Scientist: The target is ferrous iron transport protein A from a Deltaproteobacteria bacterium.

Target sequence: MPPLSTLPAGESGEIAAINADHHTISRLHSTGFSVQTQVQMIQNTGKGPLIVFVRGTEIALGRREADSIMITGTNSLEEAEK

Starting nanobody: QVQLQESGGGLEQPGGSLRLSCATSGVFGPNDLMGWYRQAPGKQRELVATFDSDGDTNYADFVEGRFTISRDNAKNTVYLQMNGLRPEDTAVYYCHAVIEPGGSGFFDQYWGQGTQVTVSS

A model of the two together, with the target as the first chain:
Amino acid sequence: MPPLSTLPAGESGEIAAINADHHTISRLHSTGFSVQTQVQMIQNTGKGPLIVFVRGTEIALGRREADSIMITGTNSLEEAEK
Amino acid sequence: QVQLQESGGGLEQPGGSLRLSCATSGVFGPNDLMGWYRQAPGKQRELVATFDSDGDTNYADFVEGRFTISRDNAKNTVYLQMNGLRPEDTAVYYCHAVIEPGGSGFFDQYWGQGTQVTVSS
């Protein structure tokens, strides 16, 4: 499972796991990152913070935190085909 | 809490130049990201340029080498030098900052009010 930090801009995925300490997991949950939640990458320049769309809100997230969030089902359009 | 104030927009002729400024109310840290976005009427907001804490820049393809983003750390000001202006560059330009409060690993986003750039056809 690739980390969220590798998701290219314009692509989406589903959060499969969060591999972090309890404090970080609690902060991520309160921000809207939880297992089974859909996330779309808005801005990922390859370094520095990312901007993602999650639960109806754009969230800026550090790369270290994004490295702890594991993603499945990635594609640019999870669309009409399903 | 960061405040962003844009200036430098205006009306220009095709081929002309403008320099946009974004004054910031604070000092940016090692993980912060600054940038410029634009939005034309009836279009989606689009990224123009970014400047990261390492001094690396990134530009949208439509810039085609005509714009340069820079930062003056002593003045806490970010610039967008716009050369070779075209009518399609007409839009509201927004300064954007992504800031990590207290080293938390979580970031806040800040937007300026926008400055209008108009290039006559």

All structures and binding outcomes here are computed by a model, not measured.

What does D54Q+Q109G do, in the nanobody's CDR2 and CDR3?

Colleague: The starting nanobody has no reliable placement on the target, so neither residue has known partners. The mutant is less likely to bind, by the model. Its placement is also uncertain, leaving no structural explanation, and the start remains the parent sequence.

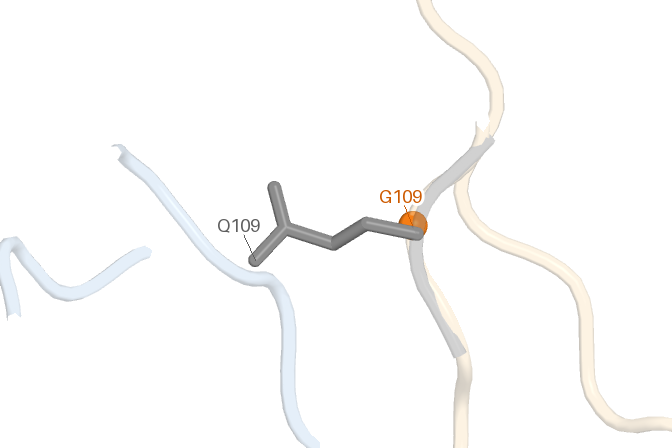
Q109G, with the old binder laid onto the new pose and no target residue near enough to draw; close-ups show old side chains gray, new ones orange and target residues blue. Only one of the repeated predictions is pictured each time, with dashes for its possible hydrogen bonds; the text goes by what most predictions agree on, which may be fewer bonds.

Scientist: And D54Q alone, removing the charge?

Colleague: The predicted chance of binding is about the same, and the pose stays unresolved. The mutation is dropped, but it suggests that Q109G contributes to the earlier loss.

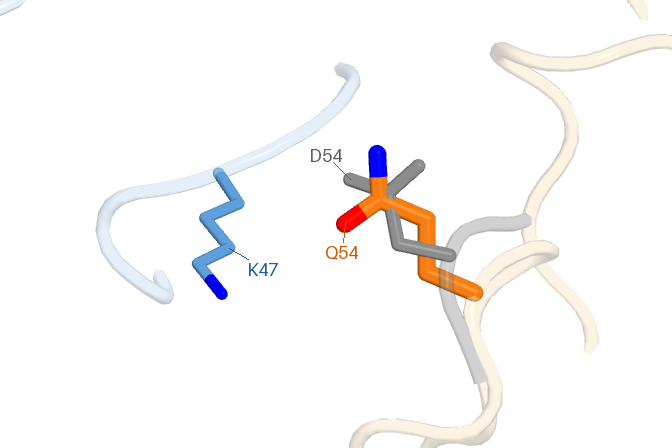
D54Q, shown with target K47.

Scientist: What about F106S+Q109V, both in CDR3?

Colleague: Again the original contacts are unknown. The model rates this pair less likely to bind and offers no dependable pose to show why, so the parent sequence stands.

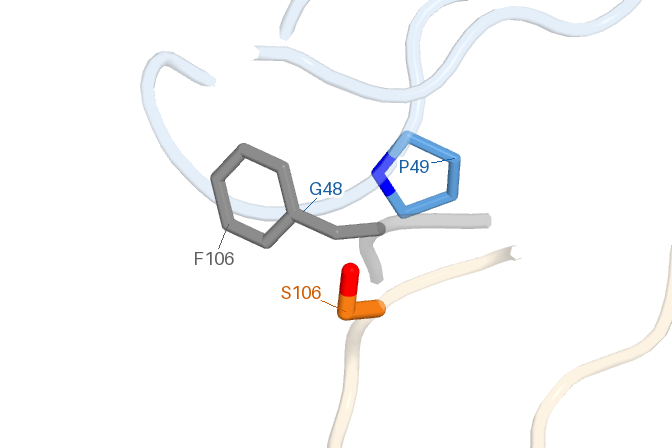
F106S with target G48 and P49, the old binder laid onto the new pose.

Scientist: V98L lengthens a hydrophobic CDR3 side chain whose partners are unknown. What happens?

Colleague: Binding becomes more likely in the model, and V98L enters the parent sequence. A well-defined pose appears, with L98 against target P49, I51 and A60. Leucine's extra reach probably lets it settle into this nonpolar patch.

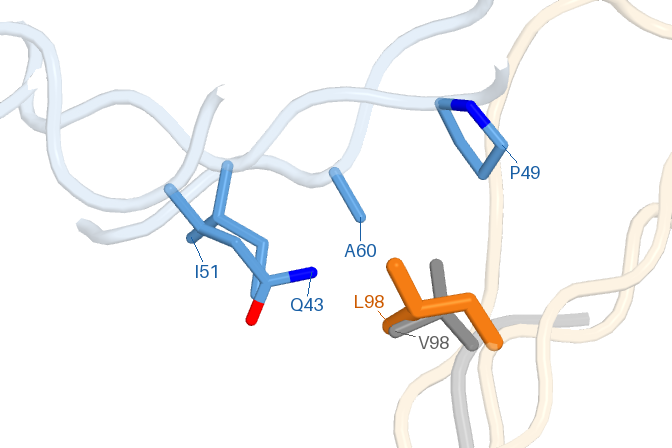
V98L with target Q43, P49, I51 and A60.

Scientist: In CDR1, N31 grazes target P49, and in CDR2, T50 grazes target T45. How does N31L+T50Q fare?

Colleague: It is far less likely to bind, by the model, and is discarded. The pose becomes uncertain again. Such faint original contacts don't explain so large a loss, and neither mutation can be singled out.

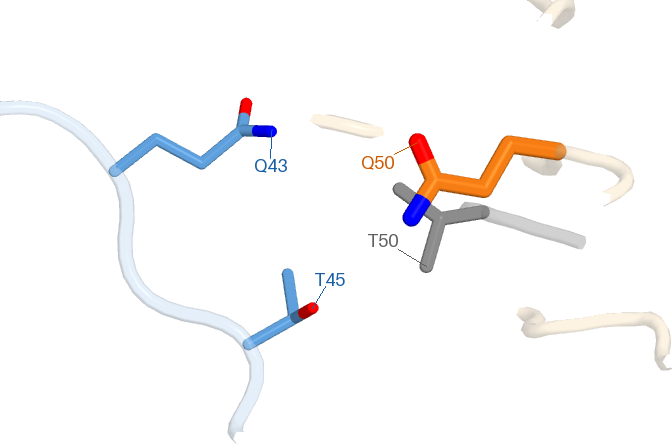
T50Q with target Q43 and T45.

Scientist: The binder's Q109 now hydrogen-bonds to target E58. What does Q109Y do?

Colleague: It lowers the predicted likelihood of binding, so glutamine stays. The mutant cannot be placed reliably. Perhaps a bulky, rigid tyrosine cannot reproduce the flexible amide's bond to the carboxylate.

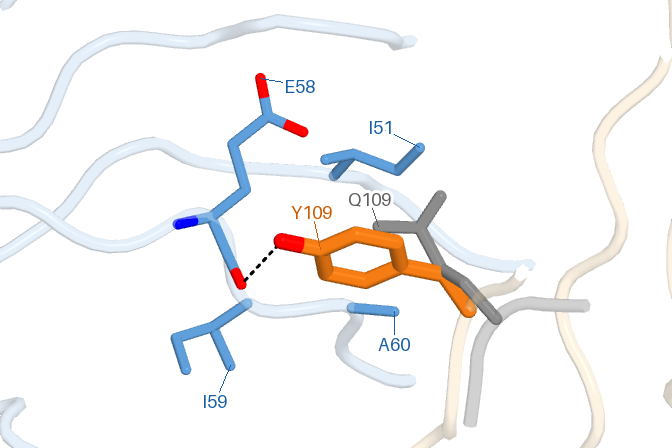
Q109Y with target I51, E58, I59 and A60.

Scientist: The next step is N58S+P101I. N58 in CDR2 rests against target T45, while P101 in CDR3 has no consistent partner.

Colleague: The model finds this design far more likely to bind, and both mutations carry forward. S58 still lies against target T45, and I101 makes no lasting contact, so the contacts don't explain the gain. Replacing proline might relax the loop, but neither mutation is isolated here.

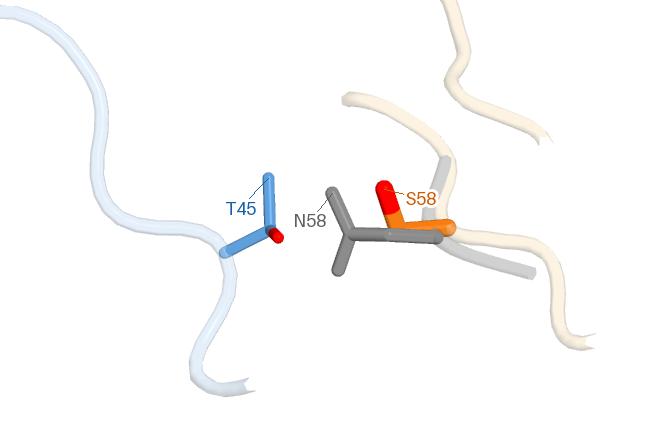
N58S with target T45.

Scientist: F106 in CDR3 nestles among target R27, L28, T31 and L61. What comes of enlarging it with F106W?

Colleague: Binding is predicted to be less likely, and phenylalanine is retained. Tryptophan keeps those partners and adds target F33 and I59, but the binder's L98 loses target A60. The larger ring may fit only by shifting the rest of the loop.

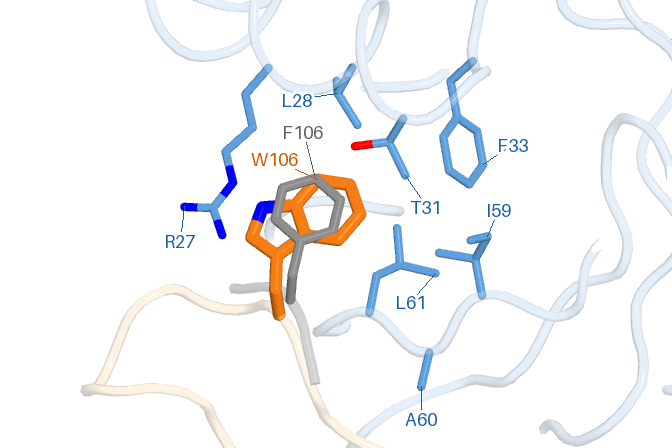
F106W with target R27, L28, T31, F33, I59, A60 and L61.

Scientist: What about D52Q+F107V? D52 in CDR2 forms a salt bridge with target K47. F107 in CDR3 covers target P49, A60, L61 and G62, with a backbone hydrogen bond to A60.

Colleague: That pair is much less likely to bind in the model and is set aside. Q52 hydrogen-bonds to target T45 and the backbone of K47, and leans on K47, while binder T50 settles against T45. V107 loses target G62 and the backbone bond. The binder's L98 also loses A60, and F106 loses T31 and L61. The smaller valine may loosen CDR3, though the paired mutations obscure the cause.

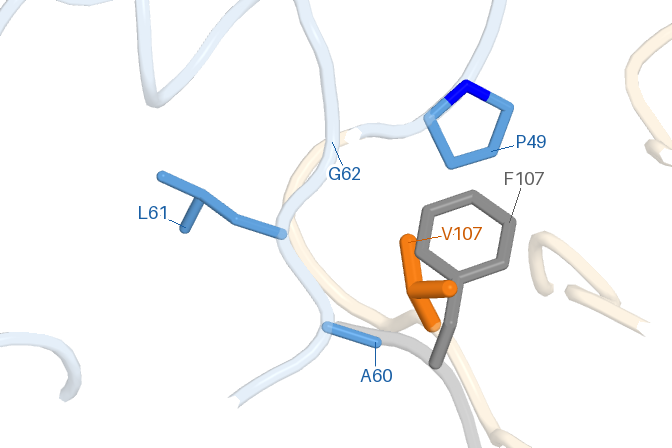
F107V with target P49, A60, L61 and G62.

Scientist: T50D puts a charge where the binder's threonine just brushes target T45. What is the result?

Colleague: The computed chance of binding falls sharply, so T50 stays. Aspartate still only brushes T45, and framework L47 loses its contact with target Q43. A carboxylate may be costly here if it sheds water without gaining a positive partner.

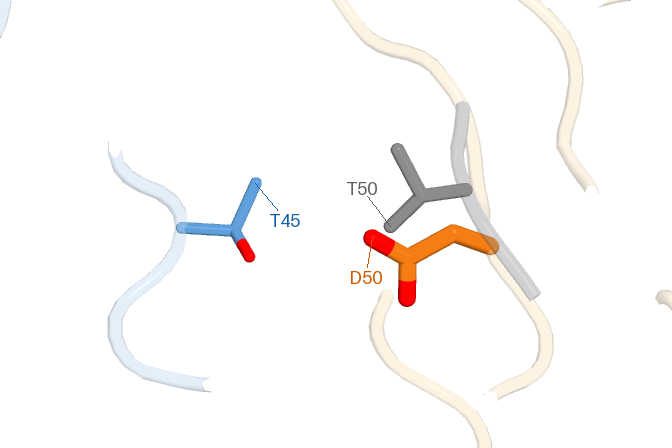
T50D with target T45.

Scientist: And D52Y, replacing the aspartate that pairs with target K47?

Colleague: By the model, it is about as likely to bind as the parent sequence, which is kept. Tyrosine hydrogen-bonds to target T45 and lies against both T45 and K47. These contacts may compensate for the salt bridge, or the bridge may contribute little.

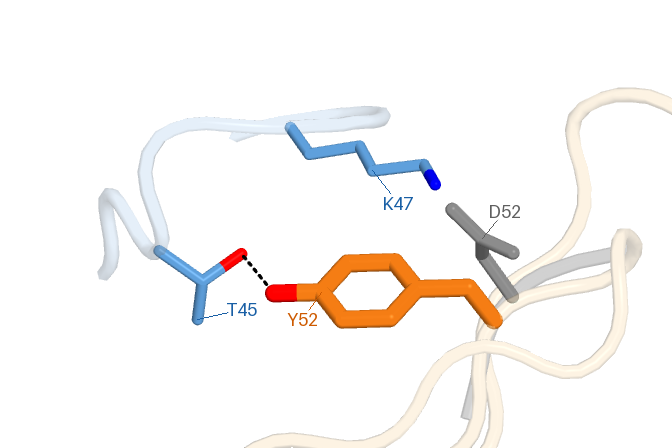
D52Y with target T45 and K47.

Scientist: D56 in CDR2 also forms a salt bridge with target K47, and G105 in CDR3 bonds backbone to backbone with target G62. How does D56H+G105S do?

Colleague: Predicted binding becomes far less likely, and neither mutation is kept. H56 hardly reaches K47, while S105 preserves the backbone bond and adds packing and a hydrogen bond with target E65. The cost could come from losing the charge pair, losing glycine's flexibility, or both.

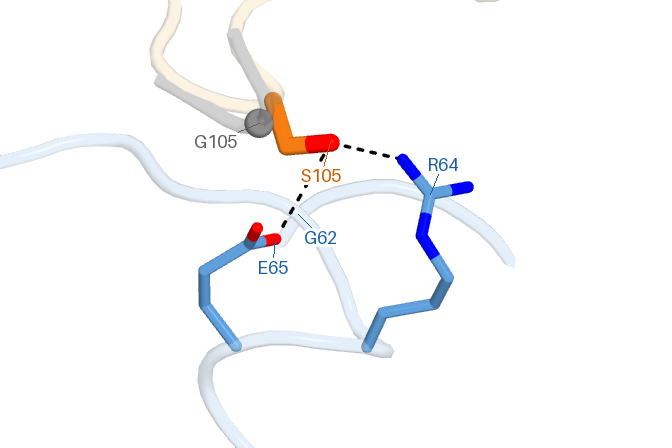
G105S with target G62, R64 and E65.

Scientist: F107D puts an acid in place of the ring covering target P49, A60, L61 and G62. What follows?

Colleague: The model makes binding much less likely, so F107 remains. The nanobody adopts a different pose, with D107 only skimming target S30. This suggests the ring anchors CDR3 on a nonpolar surface that suits a small charged group poorly.

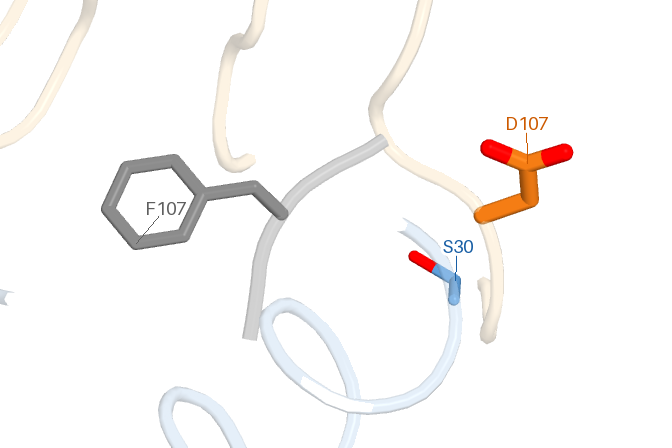
F107D with target S30, the old binder laid onto the new pose.

Scientist: What about L33Q+D52Q? L33 in CDR1 sits against target P49, and D52 has its salt bridge to target K47.

Colleague: This design is more likely to bind, by the model, and becomes the parent sequence. Q33 keeps the P49 contact and adds a hydrogen bond to target Q43. Q52 only grazes target K47, G48 and P49, while binder F106 gains target I59. The new hydrogen bond is a plausible cause, although L33Q is not seen alone.

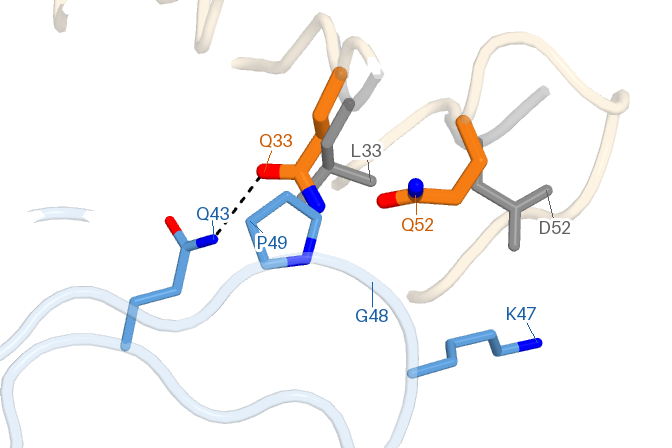
L33Q+D52Q with target Q43, K47, G48 and P49.

Scientist: I101 in CDR3 has no regular partner on the target. Does I101E change anything?

Colleague: The modelled likelihood of binding is essentially unchanged, and isoleucine stays. Glutamate forms a salt bridge with target R27, but such a pair may only repay the cost of taking both charges away from water.

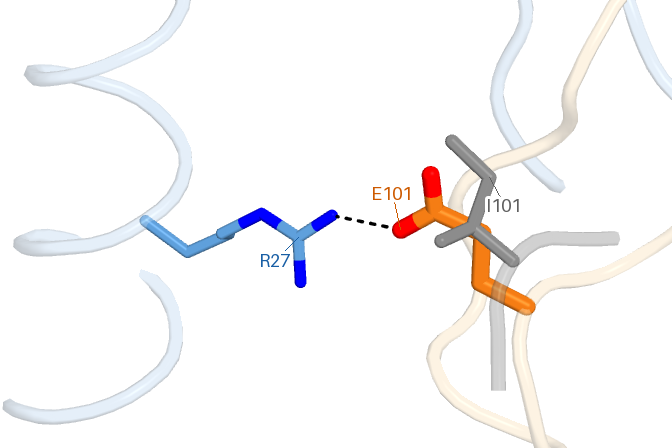
I101E with target R27.

Scientist: How about G105Y+F106S? G105 has its backbone bond to target G62, and F106 touches target R27, L28, T31, I59 and L61.

Colleague: The pair is predicted to be far less likely to bind and is dropped. Y105 keeps the bond and meets target R64, but S106 trades the ring's packing for a hydrogen bond to target R27. Binder F107 loses its backbone bond to target A60, while framework R45 gains a salt bridge with target E58. The new contacts apparently cannot replace the hydrophobic ones.

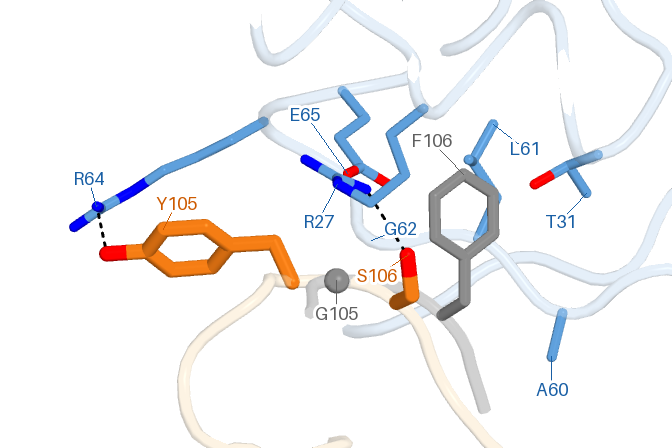
G105Y+F106S with target R27, T31, A60, L61, G62, R64 and E65.

Scientist: And G105Y alone, at the glycine bonded to target G62?

Colleague: It is less likely to bind in the model, so glycine stays. Tyrosine retains the backbone bond and rests on target R64 and E65, yet the loop may need glycine's freedom to bend. This loss is smaller than the pair's, suggesting that F106S adds its own penalty.

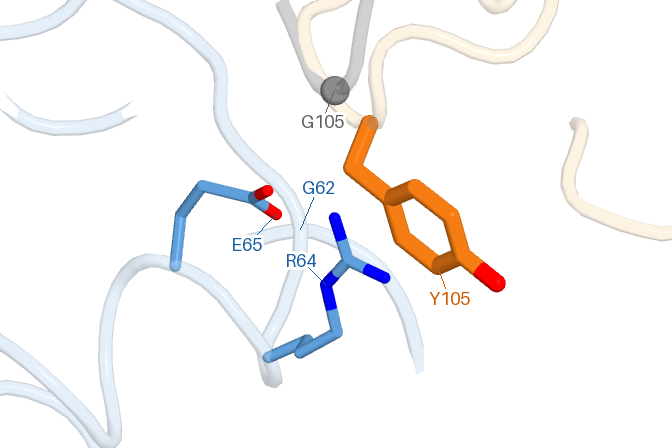
G105Y with target G62, R64 and E65.

Scientist: Which design comes out best overall?

Colleague: It is L33Q+D52Q+N58S+V98L+P101I, which the model places confidently and finds far more likely to bind than the start.

Final sequence: QVQLQESGGGLEQPGGSLRLSCATSGVFGPNDQMGWYRQAPGKQRELVATFQSDGDTSYADFVEGRFTISRDNAKNTVYLQMNGLRPEDTAVYYCHALIEIGGSGFFDQYWGQGTQVTVSS

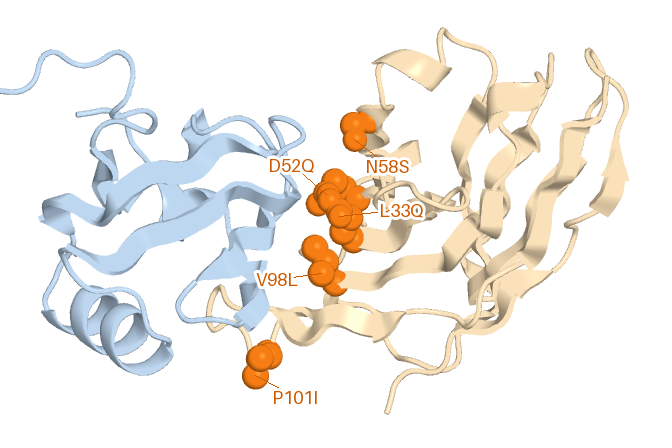
The final complex, with the target pale blue, the binder pale orange and side chains that differ from the start as orange spheres.

Scientist: What does this target want from a binder?

Colleague: The predictions favor a hydrophobic CDR3 core of well-matched size: leucine at 98 on target P49 and I51, phenylalanine at 106 between the helix bearing R27, L28 and T31 and the strand bearing I59 and L61, and phenylalanine at 107 over P49, A60 and L61. Backbone hydrogen bonds tie binder G105 to target G62 and binder F107 to target A60.

Around that core, they favor polar side chains. Binder Q109 bonds to target E58, binder Q33 and framework Y37 bond to target Q43, and binder S58 and D56 rest against target T45 and K47, respectively. Positions 52 and 101 allow some variety, and a salt bridge at either brings no clear advantage.

They argue against shrinking either phenylalanine, tryptophan at 106, aspartate at 50, and replacing G105 or Q109. Extra contacts alone do not make predicted binding more likely, particularly when they disturb the fit of CDR3.